The target was an aminoacyl-tRNA synthetase class I anticodon-binding domain-containing protein from Actinomycetota.

Target sequence: MVLLGEAPEMLAFLFTAGDAVVIEEDARATLKEGAADVLDAAIGALEPLEDFSAEPIQAALREAIVDGLGVKPRLAFGPLRVAVSGRRISPPLFESMEILGRESSLGRLRALRASL

Starting antibody Fv, numbered sequentially along each chain: VH: QVQLQQSDAELVKPGASVKISCKASGYPSTGPVMHWVKQKPEQGLEWIGYIWYYSGSTKYNEKFKGKATLTADKSSSTAYMQLNSLTSEDSAVYFCKMDAFSYWGQGTTLTVSS VL: DIVMTQSQKFMSTSLGNRVSVTCKASQNVDTFVAWFQQKPGQSPKTLIYSASKRASGVPDRFTGSGSGTDFTLTINNVQSEDLAEYFCQQYLGGKLTFGGGTKLEIK

The two are predicted to dock like this:
């Protein structure tokens, strides 16, 4: 289990209510111009996604953000990590979203999007 | 195979509004972005904006804010563009296109005639 | 806004020749460039995306190259059906801007 090797405080977001995740100041500071567009793309891709497991989540997000917005793959998911975990550094994103489920994952993305 | 079918050509009077549709078929269930593009022979291609089907989120070229309004009906896989306060400068062919680089609709010719 | 410049508006060639259409971006757009072919009275057709990837069904005589600011569409073994206008487009960040087009004439 890839998540079992993480420090406890890095895993706390998995047990927090979806829209109650606190965004750390250093994580918020990493958000660049275009973060809102990335979050919009992610929300649009995940809302209709029927199979909410790690591989389909990754595929949908890559298509929407990399192909749809022309964002380099290594830069595509930073705003999503911030939204989901509240942190600059987090456990594997797509697996975390699978564990959290659709409603919690989307709620976190929407909460960050609303603050921008 | 994805196909984008746009509504028929329009002939309208100055000051009117028009609503152009773009229906996608063969489309995967995930919700991509629909872009809208204006083409005039002397002015080339201009990006109007985009809309995400499921969220309804939009982004506009500043030039077209107030002129164009983008909406979508996710249940029918149809995107719409409304153009308001039409003038002769709005006479053009309008395209929808799926994503940044993939499929183009067949185009809708708008003629604004006094 | 990122300006895409196609410095040649017209090019003329003969059947079987090689032609290159160039496009320059006003700032680094990485590889997020597409090329379109448009014949009179028709909608654009995508030839190339991601600067160098050929779209499905496009003949292999069409190739794209470049990254950053300088991009080239090369047409090898020009055929009569290649009479068209060719546009570049950047899509970095989801905002689209287009080159002014290059009309290819075939003698």
């Amino acid at each position: 289990m890839v998540l079992l090797g993480e420090a406890p405080e890095m895993l706390a977001f998995l047990f927090t209510a979806g829209d109650a995740v606190v965004i750390e100041e250093d994580a918020r500071a990493t958000l660049k111009e275009g973060a809102a567009d990335v979050l919009d793309a992610a929300i649009g891709a995940l809302e209709p996604l029927e199979d909410f497991s790690a591989e389909p989540i990754q595929a949908a997000l890559r298509e929407a953000i990399v192909d749809g917005l022309g964002v380099k793959p290594r830069l595509a998911f930073g705003p999503l990590r911030v939204a989901v975990s509240g942190r600059r550094i987090s456990p594997p994103l797509f697996e975390s979203m699978e564990i959290l489920g659709r409603e919690s994952s989307l709620g976190r993305l929407r909460a960050l999007r609303a603050s921008l | 195979q994805v196909q984008l079918q746009q509504s028929d050509a329009e002939l309208v009077k100055p000051g009117a509004s028009v609503k152009i549709s773009c229906k996608a078929s063969g489309y995967p269930s995930t919700g991509p972005v629909m872009h809208w593009v204006k083409q005039k022979p002397e002015q080339g291609l201009e990006w109007i904006g985009y809309i995400w089907y499921y969220s309804g989120s939009t982004k506009y070229n500043e030039k077209f804010k107030g002129k164009a309004t983008l909406t979508a009906d996710k249940s029918s896989s149809t995107a719409y563009m409304q153009l308001n306060s039409l003038t002769s400068e709005d006479s053009a062919v309008y395209f929808c296109k799926m994503d940044a680089f993939s499929y183009w609709g067949q185009g809708t010719t708008l003629t604004v005639s006094s | 806004d990122i300006v895409m410049t196609q410095s040649q508006k017209f090019m003329s060639t003969s059947l079987g020749n090689r032609v290159s259409v160039t496009c320059k971006a006003s700032q680094n757009v990485d590889t997020f460039v597409a090329w379109f072919q448009q014949k009179p009275g028709q909608s654009p057709k995508t030839l190339i995306y991601s600067a160098s990837k050929r779209a499905s069904g496009v003949p292999d005589r069409f190739t794209g190259s470049g990254s950053g600011t300088d991009f080239t569409l090369t047409i090898n073994n020009v055929q009569s059906e290649d009479l068209a206008e060719y546009f570049c487009q950047q899509y970095l960040g989801g905002k689209l801007t287009f080159g002014g087009g290059t009309k290819l004439e075939i003698k």

All structures and outcomes described here were computed, and none was measured experimentally.

The first design changed VL Phe32 to Thr in CDR-L1, where the ring had rested against the target's Gly70, Val71 and Lys72 loop. The modelled interface deteriorated sharply, and no reliable pose was found. A short, polar side chain probably covered this loop too poorly. The starting antibody remained the template.

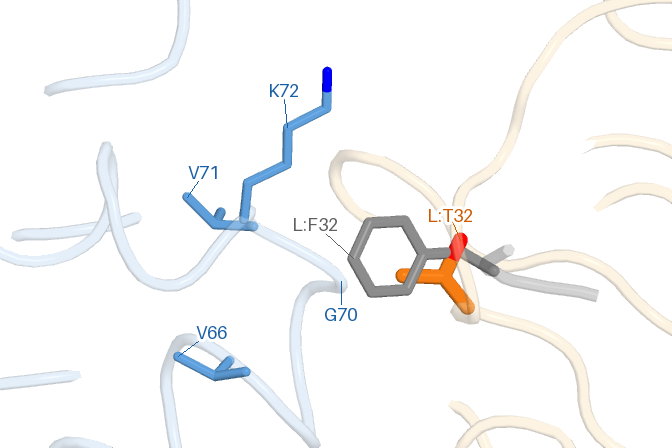
VL Phe32 to Thr beside target Gly70, Val71 and Lys72, with the old side chain in gray, the new one in orange and target residues in blue. Dashes in these pictures mark polar contacts in a single prediction; the text follows the consensus of the predictions, so the two can differ.

The next design combined VH Trp52 to Tyr with VL Phe32 to Tyr, Leu92 to His and Gly94 to Ser. Trp52 had packed against target Asp40 and Ala41, and Phe32 against the Gly70 loop. Leu92 had grazed target Leu69 and Gly70, while Gly94 had shared a backbone hydrogen bond with Leu69. The design ranked far lower, lacked a dependable pose and was discarded. Every substitution added polarity, but their effects could not be separated.

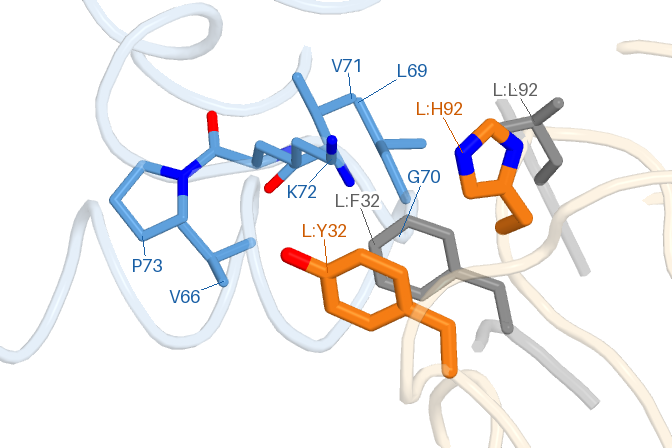
VL Phe32 to Tyr and Leu92 to His near target residues Leu69 to Pro73.

VL Lys53 to Arg altered a CDR-L2 residue that had made no consistent contact. The ranking was essentially unchanged, and the template stood. Arginine only brushed target Asp67, apparently too lightly for the opposite charges to matter.

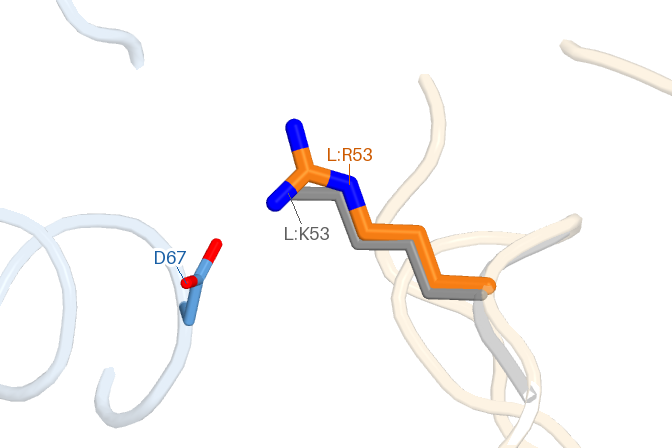
VL Lys53 to Arg near target Asp67, with the earlier binder superposed on the new pose.

In CDR-H2, VH Trp52 to Phe replaced the indole lying against helical target residues Asp40 and Ala41. This substitution was predicted to stabilize the complex, and the design became the template. Phenylalanine kept both contacts and added packing against Asp37, suggesting that the smaller ring sat more comfortably along the helix.

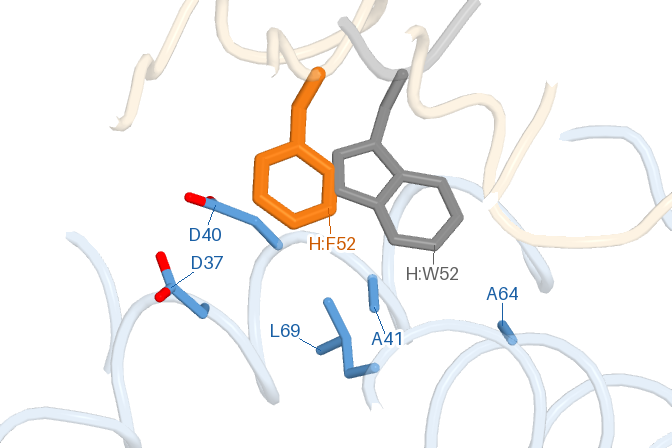
VH Trp52 to Phe beside target Asp37, Asp40 and Ala41.

VL Phe32 to Leu again replaced the ring covering target Gly70, Val71 and Lys72. The modelled interface improved, and leucine was carried forward. It packed only against Gly70, and the antibody shifted. VH Phe52 gained target Leu69 but lost Ala41, VH Tyr54 reached Asp40, and VH Asp99 met Gly68. VH Pro32 left Gly44, and VH Tyr50 lost its hydrogen bond to Asp37. Leucine may have allowed a better overall seating while keeping the hydrophobic reach that threonine lacked.

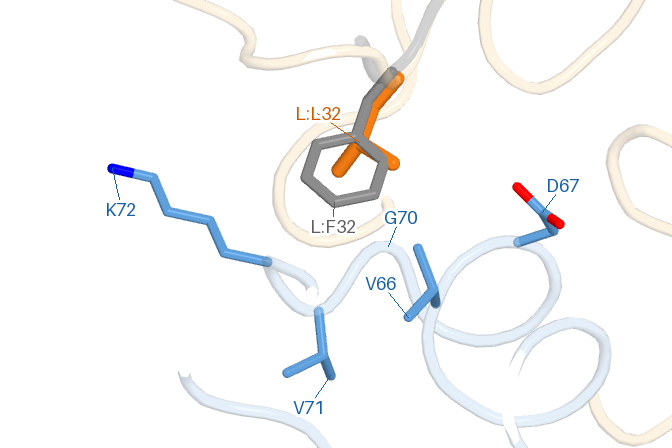
VL Phe32 to Leu near target Gly70, Val71 and Lys72, with the earlier binder superposed on the new pose.

VH Asp99 to Gly removed the CDR-H3 side chain now resting on target Gly68. The resulting design was expected to be a much weaker binder and was set aside. Glycine scarcely reached Asp67. Although VH Phe52 regained target Ala41, it lost Asp37, while VH Phe101 lost Glu63 and VL Tyr49 lost Asp67. The missing side chain and a more flexible loop could both have loosened the neighbouring contacts.

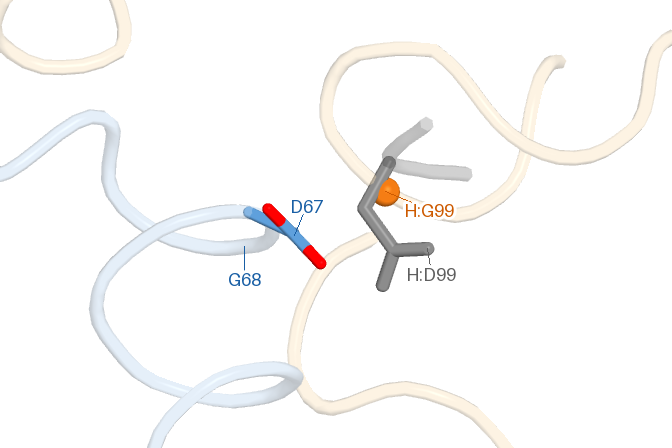
VH Asp99 to Gly beside target Asp67 and Gly68.

Another design introduced VH Pro28 to Thr and Ser102 to Ala, with VL Leu32 to Lys and Leu96 to Asn. Of the original residues, only Leu32 had held a persistent contact, with target Gly70. By the model, this antibody was far less likely to bind, and the template was retained. No pose could be trusted. A positive charge near target Lys72 was a plausible cause, though the other substitutions could also have disturbed the loops.

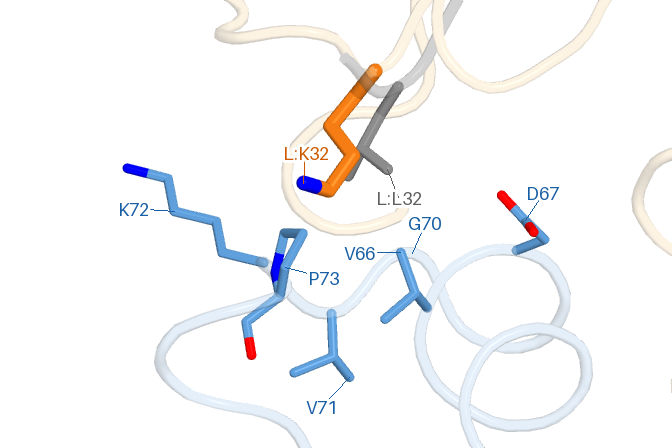
VL Leu32 to Lys near target Gly70 and Lys72, with the variant superposed on the template's pose.

VH Tyr27 to Gly and Ser55 to Tyr were then tested with VL Leu32 to Val and Tyr91 to Gly. Tyr27 and Ser55 had lightly touched target Pro48 and Asp37, respectively. Leu32 had covered Gly70, and Tyr91 had both packed against and hydrogen-bonded to Asp67. The design ranked far lower and was dropped, its placement unresolved. Removing two aromatic side chains and shortening the leucine probably stripped away useful surface, although no individual cause was isolated.

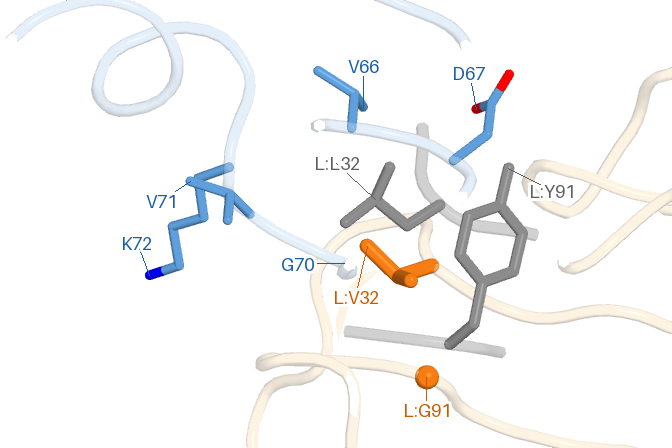
VL Leu32 to Val and Tyr91 to Gly near target Asp67 and Gly70.

The following design joined VH Ser29 to Phe, Asp99 to Gln and Phe101 to Ala with VL Lys53 to Arg. Ser29, in CDR-H1, had made no lasting contact, whereas Asp99 had rested on target Gly68 and Phe101 on Glu63 and Asp67. Lys53 had lain near the similarly charged target Arg62.

The design was expected to be a stronger binder, and all four substitutions entered the template. Phe29 packed against target Ala45, Ala60, Glu63 and Ala64. Gln99 preserved the Gly68 contact, Ala101 merely grazed Asp67, and Arg53 packed against Arg62 despite their shared charge. VH Tyr27 gained a hydrogen bond to target Glu63, VH Thr30 formed a backbone hydrogen bond with Gly44, and VH Phe52 exchanged Leu69 for Ala41. Covering an alanine-rich patch and removing a negative charge near acidic residues could each have helped, but the gain belonged to the combination.

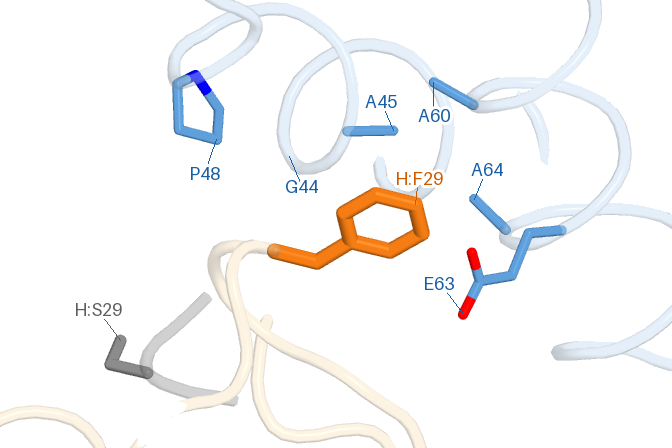
VH Ser29 to Phe among target Ala45, Ala60, Glu63 and Ala64, with the earlier binder superposed on the new pose.

VH Thr30 to Gln changed a residue that had packed against target Gly44 and hydrogen-bonded to it, backbone to backbone. The design ranked level with the template, which was kept. Glutamine lost the packing but retained the bond, so the threonine side chain seemed to contribute little.

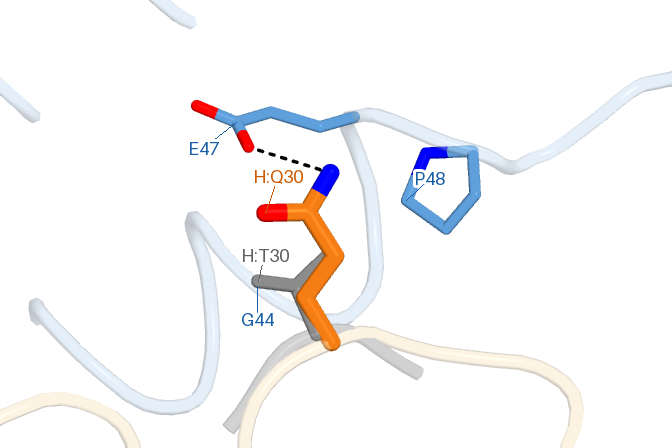
VH Thr30 to Gln near target Gly44, Glu47 and Pro48.

VH Phe29 to Lys and Ala100 to Gly were combined with VL Asp30 to Gln and Tyr91 to Asp. Phe29 had covered the alanine-rich patch, and Asp30 had packed against target Lys72. Ala100 and Tyr91 had hydrogen-bonded to target Asp67, the former through its backbone. The set was predicted to destabilize the complex severely and was not adopted. Without a credible pose, the cause remained uncertain, but lysine on a largely nonpolar patch and aspartate facing Asp67 were both chemically unfavorable.

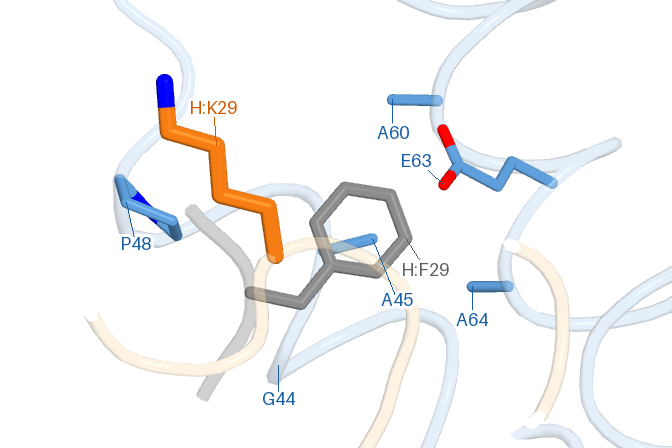
VH Phe29 to Lys near target Ala45, Ala60, Glu63 and Ala64, with the variant superposed on the template's pose.

A further design carried VH Phe52 to Ile, Tyr54 to Ser and Gln99 to Pro, with VL Ser50 to Asp. Phe52 had packed against target Asp37, Asp40 and Ala41, Tyr54 against Asp40 and Ile43, and Gln99 against Gly68. Ser50 had hydrogen-bonded to Asp67.

The modelled interface deteriorated, leaving the template in place. Ile52 contacted target Asp37 and Leu69, Ser54 hydrogen-bonded to the Asp40 backbone, Pro99 packed against Asp67 and Gly68, and Asp50 formed a salt bridge with Arg62. VH Val33 also reached Gly68. However, VH Tyr27 lost its bond to Glu63, and VH Phe29 lost Ala45 and Ala60. The new contacts apparently did not compensate for reduced aromatic coverage of the helices.

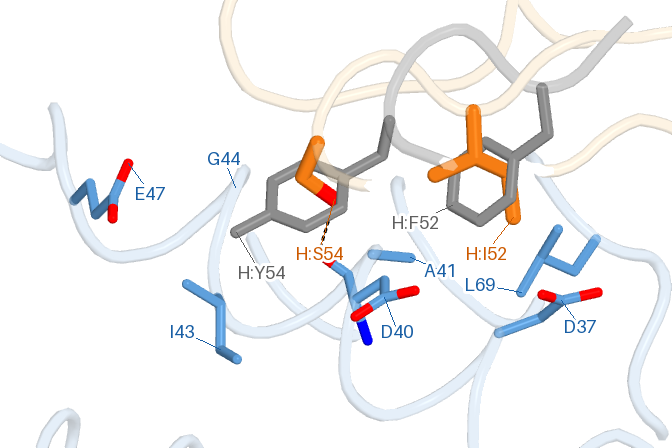
VH Phe52 to Ile and Tyr54 to Ser near target Asp37, Asp40, Ala41, Ile43 and Leu69.

VH Thr30 to Ser trimmed a methyl group from the residue packed against and backbone-bonded to target Gly44. The modelled interface was comparable, and threonine stayed. Serine still hydrogen-bonded to the Gly44 backbone, suggesting again that the bond mattered more than side-chain size.

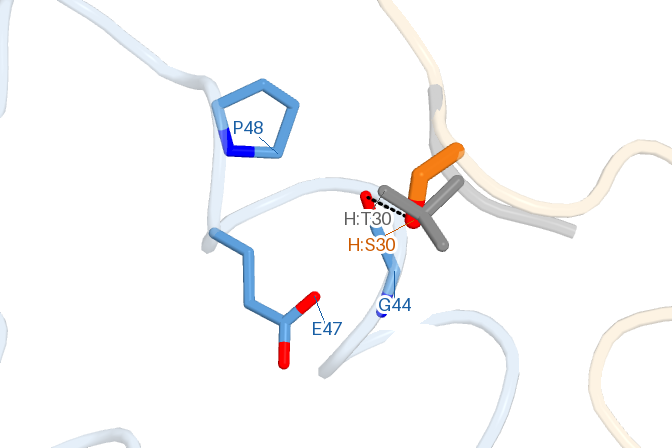
VH Thr30 to Ser near target Gly44, Glu47 and Pro48.

VH Pro28 to Phe and Ala101 to His accompanied VL Leu32 to Glu and Gly93 to Gln. Pro28 and Ala101 had only skimmed target Pro48 and Asp67, respectively, while Leu32 had packed against Gly70 and Gly93 had shared a backbone hydrogen bond with it. The model judged this antibody much less likely to bind and could not place it reliably, so it was abandoned. Charge at VL position 32 or crowding at 93 might have disrupted the fit around Gly70, but neither was tested alone.

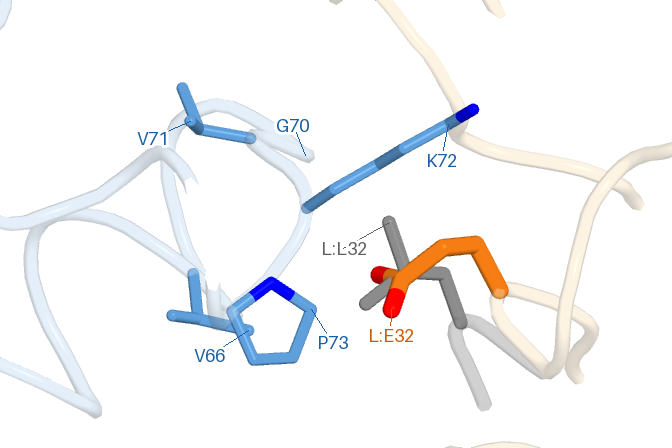
VL Leu32 to Glu near target Gly70, Val71 and Lys72.

VL Ser50 to Asn replaced the CDR-L2 hydroxyl that had hydrogen-bonded to target Asp67. The ranking held about steady, and the template was unchanged. Asparagine gave up the bond and only glanced off Val66 and Pro73. The bond may have been dispensable because other residues also engaged Asp67.

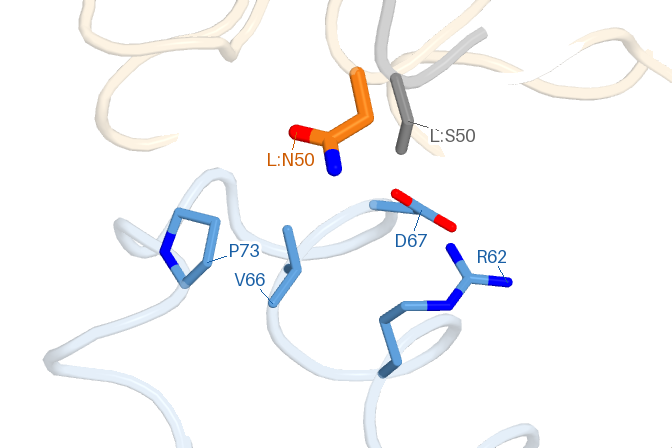
VL Ser50 to Asn near target Val66, Asp67 and Pro73.

The best design therefore carried VH Ser29 to Phe, Trp52 to Phe, Asp99 to Gln and Phe101 to Ala, together with VL Phe32 to Leu and Lys53 to Arg. It ranked far higher than the starting antibody, and its interface was predicted with confidence.

Final sequence: VH: QVQLQQSDAELVKPGASVKISCKASGYPFTGPVMHWVKQKPEQGLEWIGYIFYYSGSTKYNEKFKGKATLTADKSSSTAYMQLNSLTSEDSAVYFCKMQAASYWGQGTTLTVSS VL: DIVMTQSQKFMSTSLGNRVSVTCKASQNVDTLVAWFQQKPGQSPKTLIYSASRRASGVPDRFTGSGSGTDFTLTINNVQSEDLAEYFCQQYLGGKLTFGGGTKLEIK

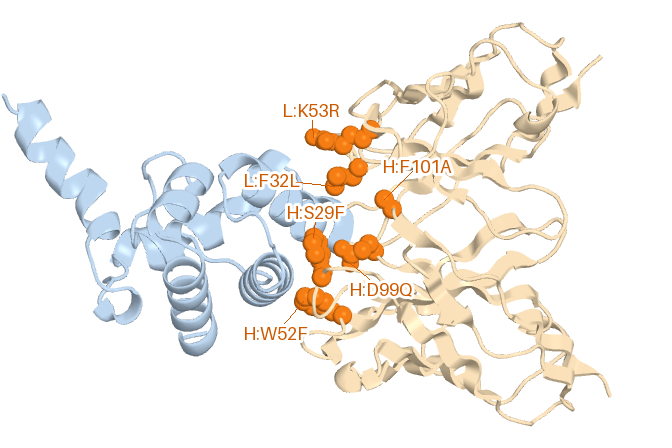
The final complex, with the target in pale blue, the antibody in pale orange and side chains differing from the start as orange spheres.

Overall, the predictions favored aromatic coverage of the target's helices, with VH Phe52 on Asp37, Asp40 and Ala41, VH Tyr54 on Asp40 and Ile43, and VH Phe29 on the alanine-rich patch beside Glu63. Near target Gly70, they favored a medium-sized hydrophobic residue at VL 32, and at target Gly68, a side chain such as glutamine at VH 99. Of these preferences, only Phe52, Leu32 and the cost of glycine at VH 99 were shown by single substitutions.

The favored interface also held hydrogen bonds from VH Tyr27 to target Glu63 and from VL Tyr91 to Asp67, along with backbone bonds from VH Thr30 and Ala100 and VL Gly93 and Gly94 to target Gly44, Asp67, Gly70 and Leu69, respectively. VH 30 and VL 50 tolerated other neutral polar residues. The predictions argued most directly against threonine at VL 32 and glycine at VH 99. On the weaker evidence of combined substitutions, they also disfavored charge at VH 29 or VL 32, replacing VL Tyr91, enlarging the CDR-L3 glycines and giving up the CDR-H2 rings.